One phenylalanine gives this binding site its character: a broad aromatic ring on a mostly helical surface, with greasy neighbours close by and charged residues further out. It belongs to a ferritin-like domain-containing protein from Verrucomicrobiales, the target here. The binder is a 74-residue miniprotein.

Target sequence: MKLDSYEKLLVHELKDLYSAEKQILKALPKLSEAANNPQLKRAFDNHREETKKHISRIEEVFNQLDFEPGGEHCSGAEGLIEEGEDMIALDGDENVKDAGLICAAQRVEHYEMAGYGNALFLATALGKDSIVEILRKTLEDEGKADRDLTHIAKQEILSSMAVA

Starting binder sequence: GLEEFVRALDRLAREARLRNPDEYIAVMLQGNQILASFLSSSGLDGEETSEYWEELLDFQRRVQARFLRARAAQ

That phenylalanine is the target's F121. In the starting design, four residues on the binder's second helix rest against it: Y24, I25, M28 and L29. The third helix covers another stretch, where the binder's W53 and L57 meet the target's H110, M113, A114 and L139. Charged pairs sit around these patches, such as the binder's E54 with the target's R147.

Every verdict on binding below comes from a computed model of the interface, and the structures are modelled too; nothing was measured. The starting design is the first baseline, and a candidate replaces it only if it is predicted to bind better.

Q: The first candidate carries E54P and L57R, both on the binder's third helix. E54 forms a salt bridge with the target's R147, while L57 nestles against the target's M113 and L139. I'm worried this pair might wreck the predicted binding. Should I be?

A: Yes, binding is predicted to worsen, and the baseline stays. The model settles on no reliable pose, so there are no new contacts to read. A likely reason is that proline gives up the charge that paired with R147, while arginine brings a charge to a greasy spot. The two changes came together, so the blame can't be divided.

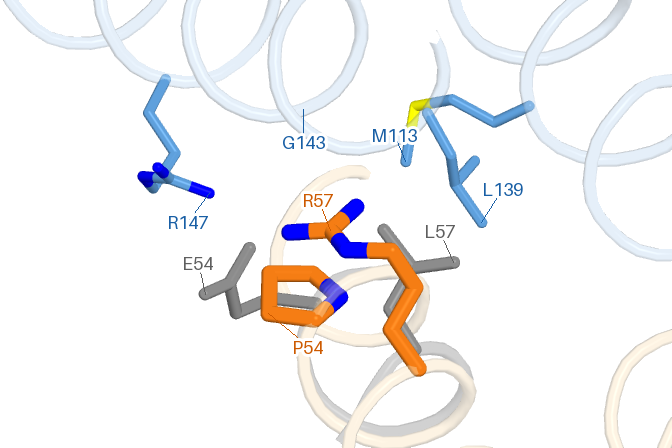
L57R and E54P near the target's M113, L139, G143 and R147, with old side chains in gray, new ones in orange and target residues in blue. Only one of the repeated predictions is pictured each time, with dashes for its possible hydrogen bonds; the discussion ignores those that don't recur across predictions.

Q: Next come S50W and E54D, again on the third helix. The binder's S50 hydrogen-bonds with the target's Q106, H110 and D146, and E54 still holds R147. True or false: this candidate would boost the binder's predicted affinity for the target.

A: False; predicted affinity goes down, and the baseline is unchanged. Once more the modelled pose can't be trusted. Tryptophan is far larger than serine, so it may not fit where a small polar side chain sat. Aspartate keeps the negative charge on a shorter side chain, but its own effect isn't isolated here.

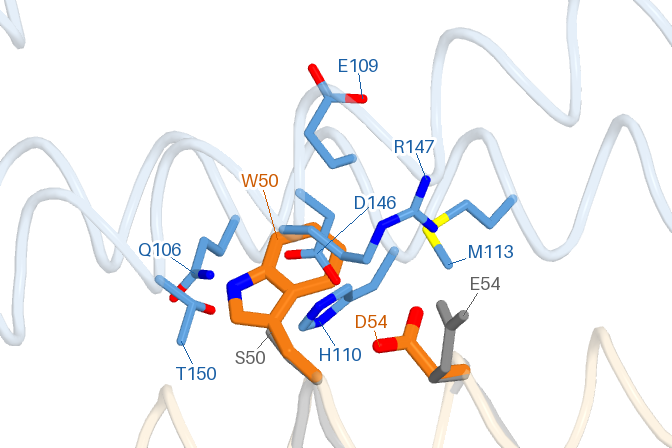
S50W and E54D, laid onto the earlier design's pose, near target residues including Q106, H110, D146 and R147.

Q: This candidate pairs N32R with S50T. On the second helix, the binder's N32 hydrogen-bonds with the target's N118; on the third, S50 has its three polar partners, Q106, H110 and D146. Up, down, or flat: predicted binding after both substitutions?

A: Down, by prediction. The baseline holds, and the pose is again too uncertain to show what replaced the old contacts. Arginine is much bulkier than asparagine and adds a charge, which may suit the spot beside N118 poorly. Threonine is a gentler change, keeping serine's hydroxyl and adding a methyl group, but nothing here separates the two.

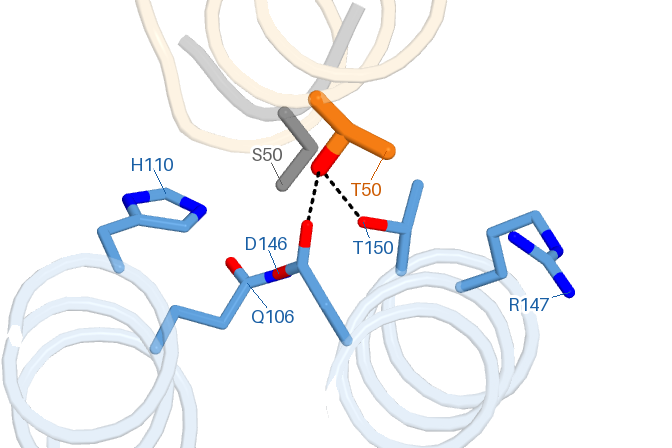
S50T near the target's Q106, H110, D146, R147 and T150.

Q: Now a single substitution, D22N, on the second helix. The binder's D22 hydrogen-bonds with the target's Y6. Classify the predicted effect of D22N on interface affinity: enhancing, neutral, or detrimental?

A: Detrimental, according to the model, so D22 stays in the baseline. No dependable pose comes with the result. Asparagine is almost the same size and can still hydrogen-bond, so the lost negative charge is the likelier culprit: a charged group often makes the stronger hydrogen bond.

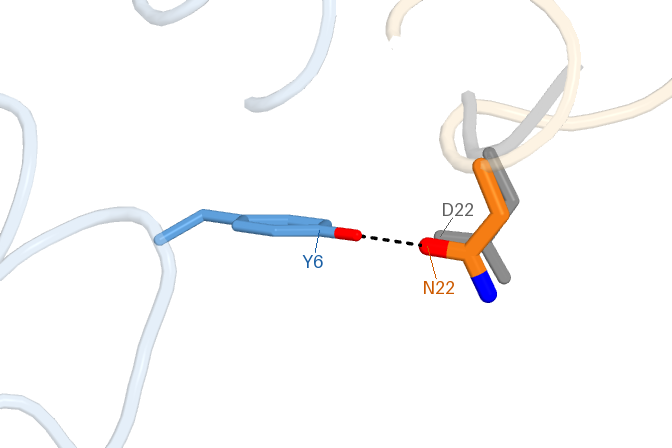
D22N near the target's Y6.

Q: I25E puts a glutamate in the middle of the second helix's contact face. The binder's I25 lies against the target's Y6, F121 and A125. How's predicted binding affected by I25E?

A: Negatively. The baseline keeps its isoleucine, and the model offers no firm position for the glutamate. The likely problem is charge: a side chain that prefers water is being asked to sit among mostly greasy neighbours.

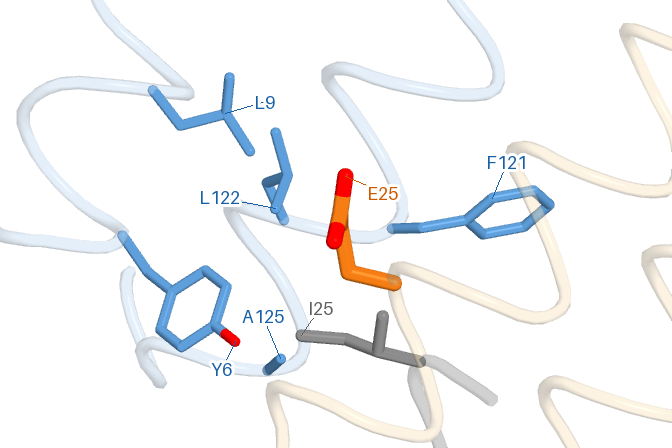
I25E near the target's Y6, L9, F121, L122 and A125.

Q: The following candidate joins M28Q on the second helix to G46P on the third. The binder's M28 rests on the target's F121, whereas G46 only grazes Q106 and H110. Does this pair reduce the binder's predicted affinity for the target?

A: No, it raises it, and this candidate becomes the new baseline. Q28 still lies against F121, and P46 now meets the target's C103 and Q106. The binder's Q64 loses a hydrogen bond to R136 but keeps one to T124. Proline's added bulk probably helps by filling space that glycine left open, though M28Q may share the credit.

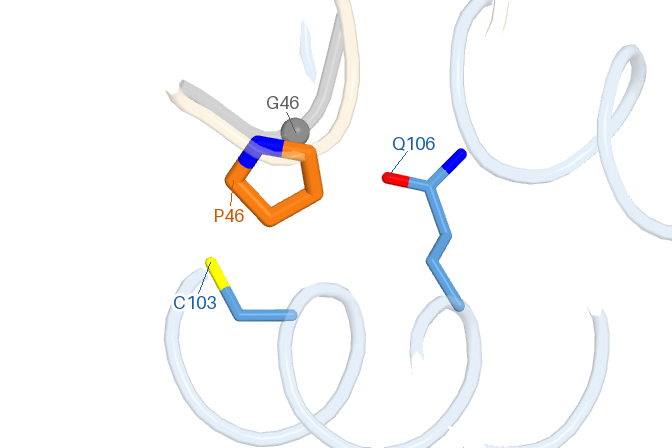
G46P near the target's C103 and Q106.

Q: Q64E changes one polar side chain on the third helix for a charged one of similar size. In the current baseline, the binder's Q64 hydrogen-bonds with the target's T124. I'm worried Q64E might wreck the predicted binding. Should I be?

A: Yes, binding is expected to weaken, so the baseline keeps Q64. The pose is not secure enough to show where the glutamate goes. The contacts don't explain the drop, and chemistry alone could argue the other way, since the target's positively charged R136 is nearby.

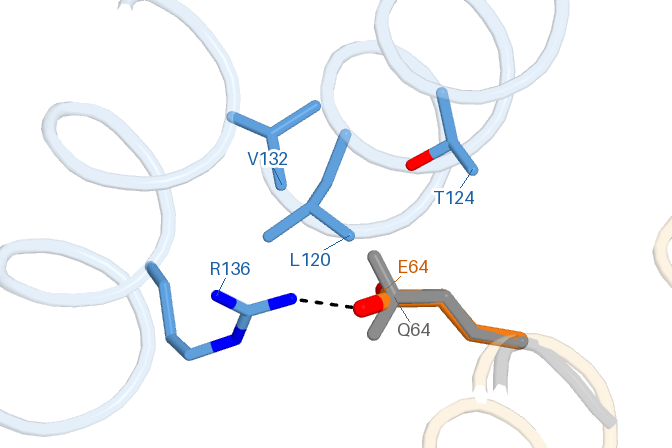
Q64E near the target's L120, T124, V132 and R136.

Q: Here P21I on the second helix comes with W53Y on the third. The binder's P21 touches the target's A125, and W53 spreads over H110, M113 and A114. True or false: this candidate would boost the binder's predicted affinity for the target.

A: False; predicted affinity goes down, and the baseline stands. I21 reaches Y6 as well as A125, and the binder's I25 picks up L122. But Y53 keeps only H110, and the binder's F67 loses T124. Tyrosine's smaller ring probably covers less of the surface than tryptophan's, though P21I may also contribute to the loss.

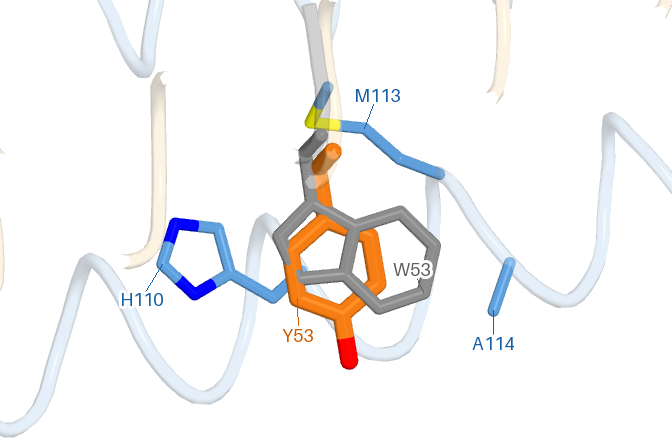
W53Y near the target's H110, M113 and A114.

Q: G43D falls in a loop of the binder, where G43 has no lasting contact with the target. Up, down, or flat: predicted binding after G43D?

A: Down, the model says, and the baseline is kept. D43 has no lasting target contact either, so the interface doesn't explain the result. One possibility lies within the binder: glycine is unusually flexible, and the loop may rely on that.

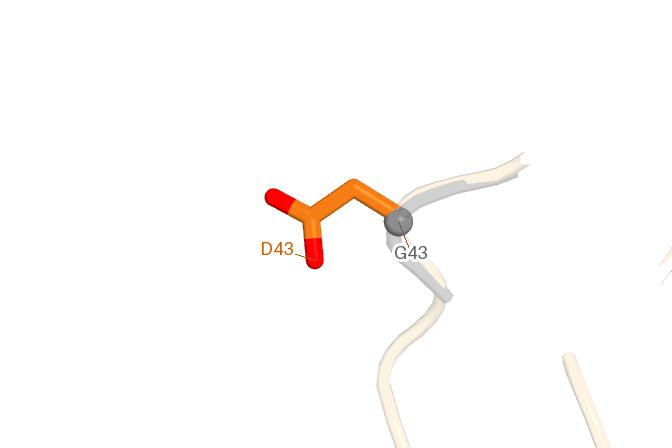
G43D in the binder's loop, with no target residue close enough to be drawn.

Q: Position 25 returns with I25Q, polar this time but uncharged. In the current baseline, the binder's I25 sits against the target's Y6 and A125. Classify the predicted effect of I25Q on interface affinity: enhancing, neutral, or detrimental?

A: Detrimental, and by a wide predicted margin. The baseline holds, with no pose firm enough to interpret. Glutamate also lowered predicted binding here, so charge is not the whole story; polarity itself seems a poor match for this greasy pocket.

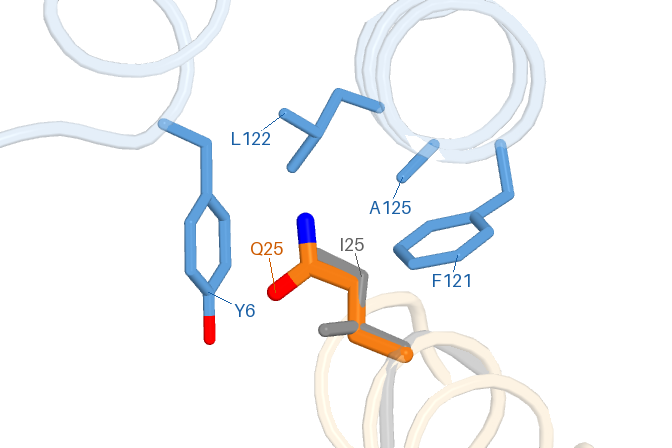
I25Q, laid onto the earlier design's pose, near the target's Y6, F121, L122 and A125.

Q: This candidate combines I25V with E47L. The binder's I25 touches Y6 and A125 on the target, and E47, on the third helix, lies along T150 and K154. How's predicted binding affected by the pair?

A: Positively, and the candidate becomes the baseline. V25 rests on Y6 and F121, while L47 touches T150 and A153. Valine keeps position 25 greasy, and leucine probably gains by meeting the small, nonpolar A153. The two arrived together, so neither can claim the improvement.

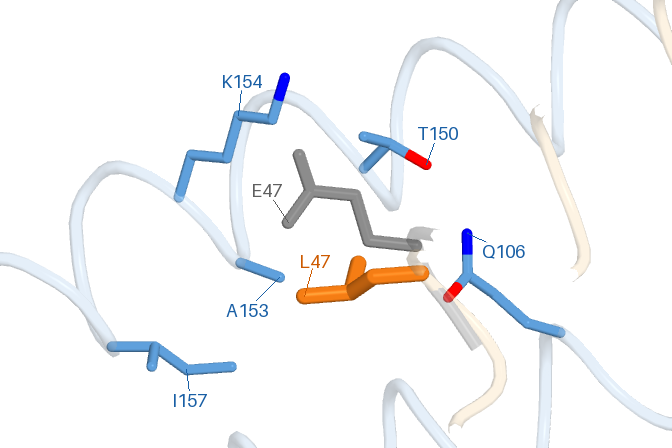
E47L near the target's Q106, T150, A153, K154 and I157.

Q: Y24S shrinks a large side chain on the second helix. The binder's Y24 lies across the target's F121, T124 and A125. Does Y24S reduce the binder's predicted affinity for the target?

A: Yes, it reduces it, and the predicted drop is large. The baseline keeps Y24. There is no trustworthy pose to inspect, but serine is small and has no ring, so it probably can't cover the surface that tyrosine did.

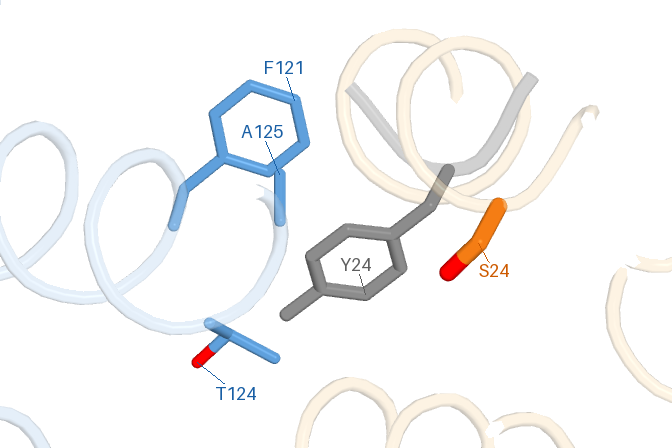
Y24S near the target's F121, T124 and A125.

Q: T49Q lengthens a polar side chain on the third helix. The binder's T49 rests against the target's H110. I'm worried T49Q might wreck the predicted binding. Should I be?

A: No, it should enhance it, and by a lot; Q49 joins the baseline. Oddly, Q49 itself has only a slight contact with H110. The visible gain is next door, where the backbone of the binder's L47 now hydrogen-bonds with the target's Q106. That may help, but it hardly seems enough to account for so large a change.

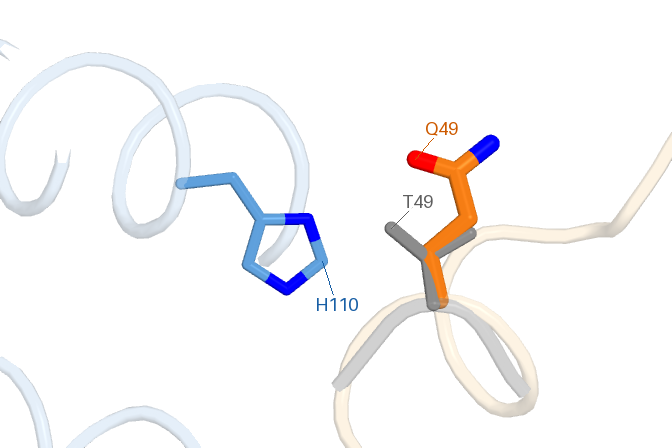
T49Q near the target's H110.

Q: Y24V tests position 24 again, now with a greasy side chain. The binder's Y24 still covers F121, T124 and A125. True or false: Y24V would boost the binder's predicted affinity for the target.

A: False; predicted affinity goes down, again by a large margin, and the baseline remains. The pose is unreliable here too. Valine is hydrophobic, so greasiness alone doesn't seem sufficient. What valine and serine both lack is tyrosine's size and aromatic ring.

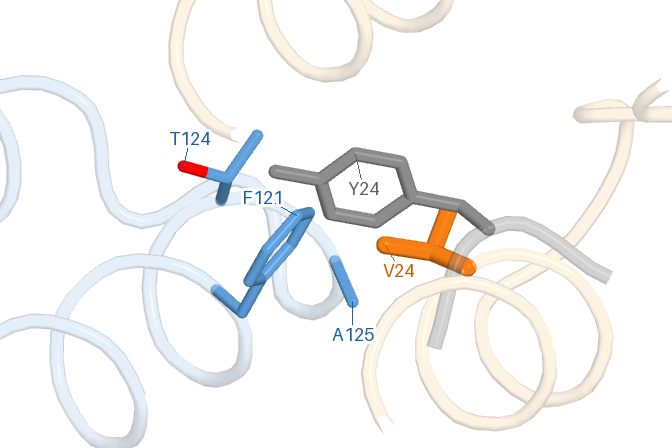
Y24V near the target's F121, T124 and A125.

Q: Q64E comes back, this time with A70I beside it on the third helix. In the present baseline, the binder's Q64 hydrogen-bonds with the target's T124 and R136, while A70 has no steady contact with the target. Up, down, or flat: predicted binding after both?

A: Flat, as far as the model can tell, so the baseline doesn't change. E64 forms a salt bridge with R136, but the binder's R61 now crowds that same arginine with a like charge, and L68 loses T124. Gain and cost may roughly cancel. I70 still finds no steady partner.

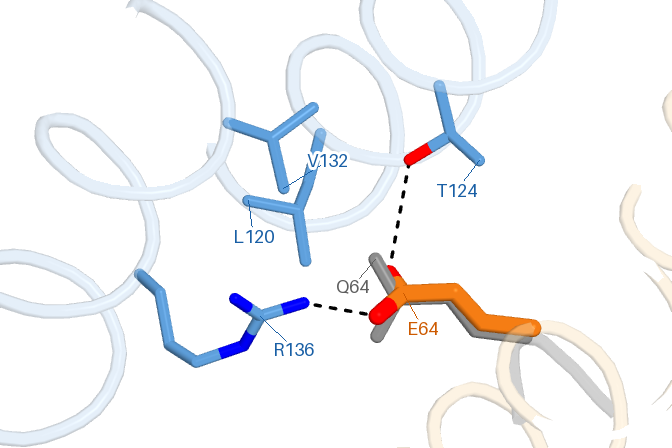
Q64E near the target's L120, T124, V132 and R136.

Q: Q28H places a ring on the second helix. The binder's Q28 lies against the target's F121. Classify the predicted effect of Q28H on interface affinity: enhancing, neutral, or detrimental?

A: Detrimental, with a large predicted loss; Q28 stays in the baseline. On paper the contacts look better, since H28 keeps F121 and adds a hydrogen bond to the target's N118. They don't explain the result, a reminder that an extra hydrogen bond doesn't guarantee a better interface.

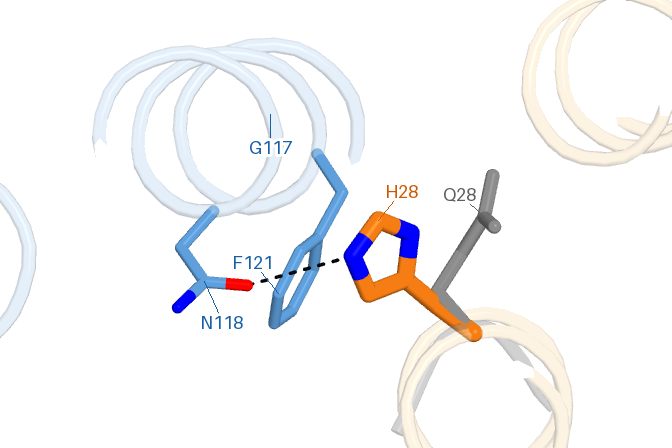
Q28H near the target's G117, N118 and F121.

Q: V27A now accompanies Q64E. The binder's V27, on the second helix, has no steady contact with the target, and Q64 still hydrogen-bonds with T124 and R136. How's predicted binding affected by the pair?

A: It isn't, really; the prediction comes out about level, and the baseline stays. E64 again pairs with R136, R61 again brings its like charge close, and L68 again loses T124. The same trade-off probably applies, while A27 remains without a steady contact.

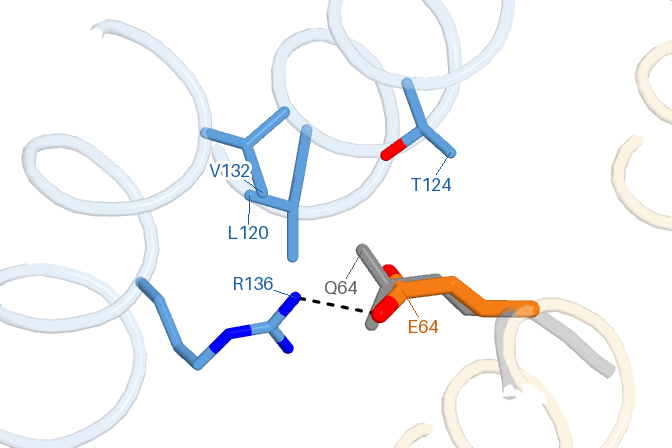
Q64E near the target's L120, T124, V132 and R136.

The best design overall is therefore the baseline carrying M28Q, G46P, I25V, E47L and T49Q. It is predicted to bind far better than the starting design, with a confidently modelled interface.

Final binder sequence: GLEEFVRALDRLAREARLRNPDEYVAVQLQGNQILASFLSSSGLDPLEQSEYWEELLDFQRRVQARFLRARAAQ

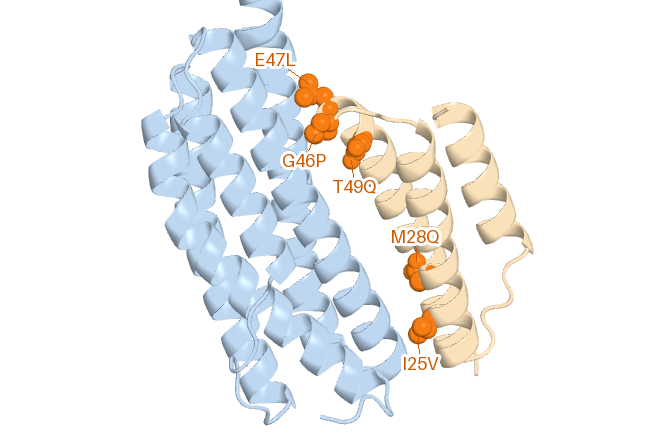
The whole final complex, with the target in pale blue, the binder in pale orange and the side chains that differ from the start as orange spheres.

What does this target want from a binder? Around F121, the predictions favor a large aromatic at binder position 24, where both serine and valine cost a great deal. Position 25 calls for a greasy side chain: isoleucine and valine both appear in successful baselines, while glutamate and glutamine fare worse. At position 28, glutamine is favored over histidine, and D22 is better left charged beside the target's Y6.

On the third helix, the predictions favor glutamine at 49, the clearest single gain. Proline at 46 and leucine at 47 look favorable too, but each arrived with a partner substitution. Keeping W53, L57, E54, S50 and N32 also seems wise, though their replacements were only tried in pairs. Position 64 is less settled: glutamate lowers predicted binding in one baseline and is about neutral, with companions, in a later one.

The things to avoid are polar or charged side chains at position 25, the loss of the ring at 24, and the assumption that residues away from the target are free to change, as G43D shows.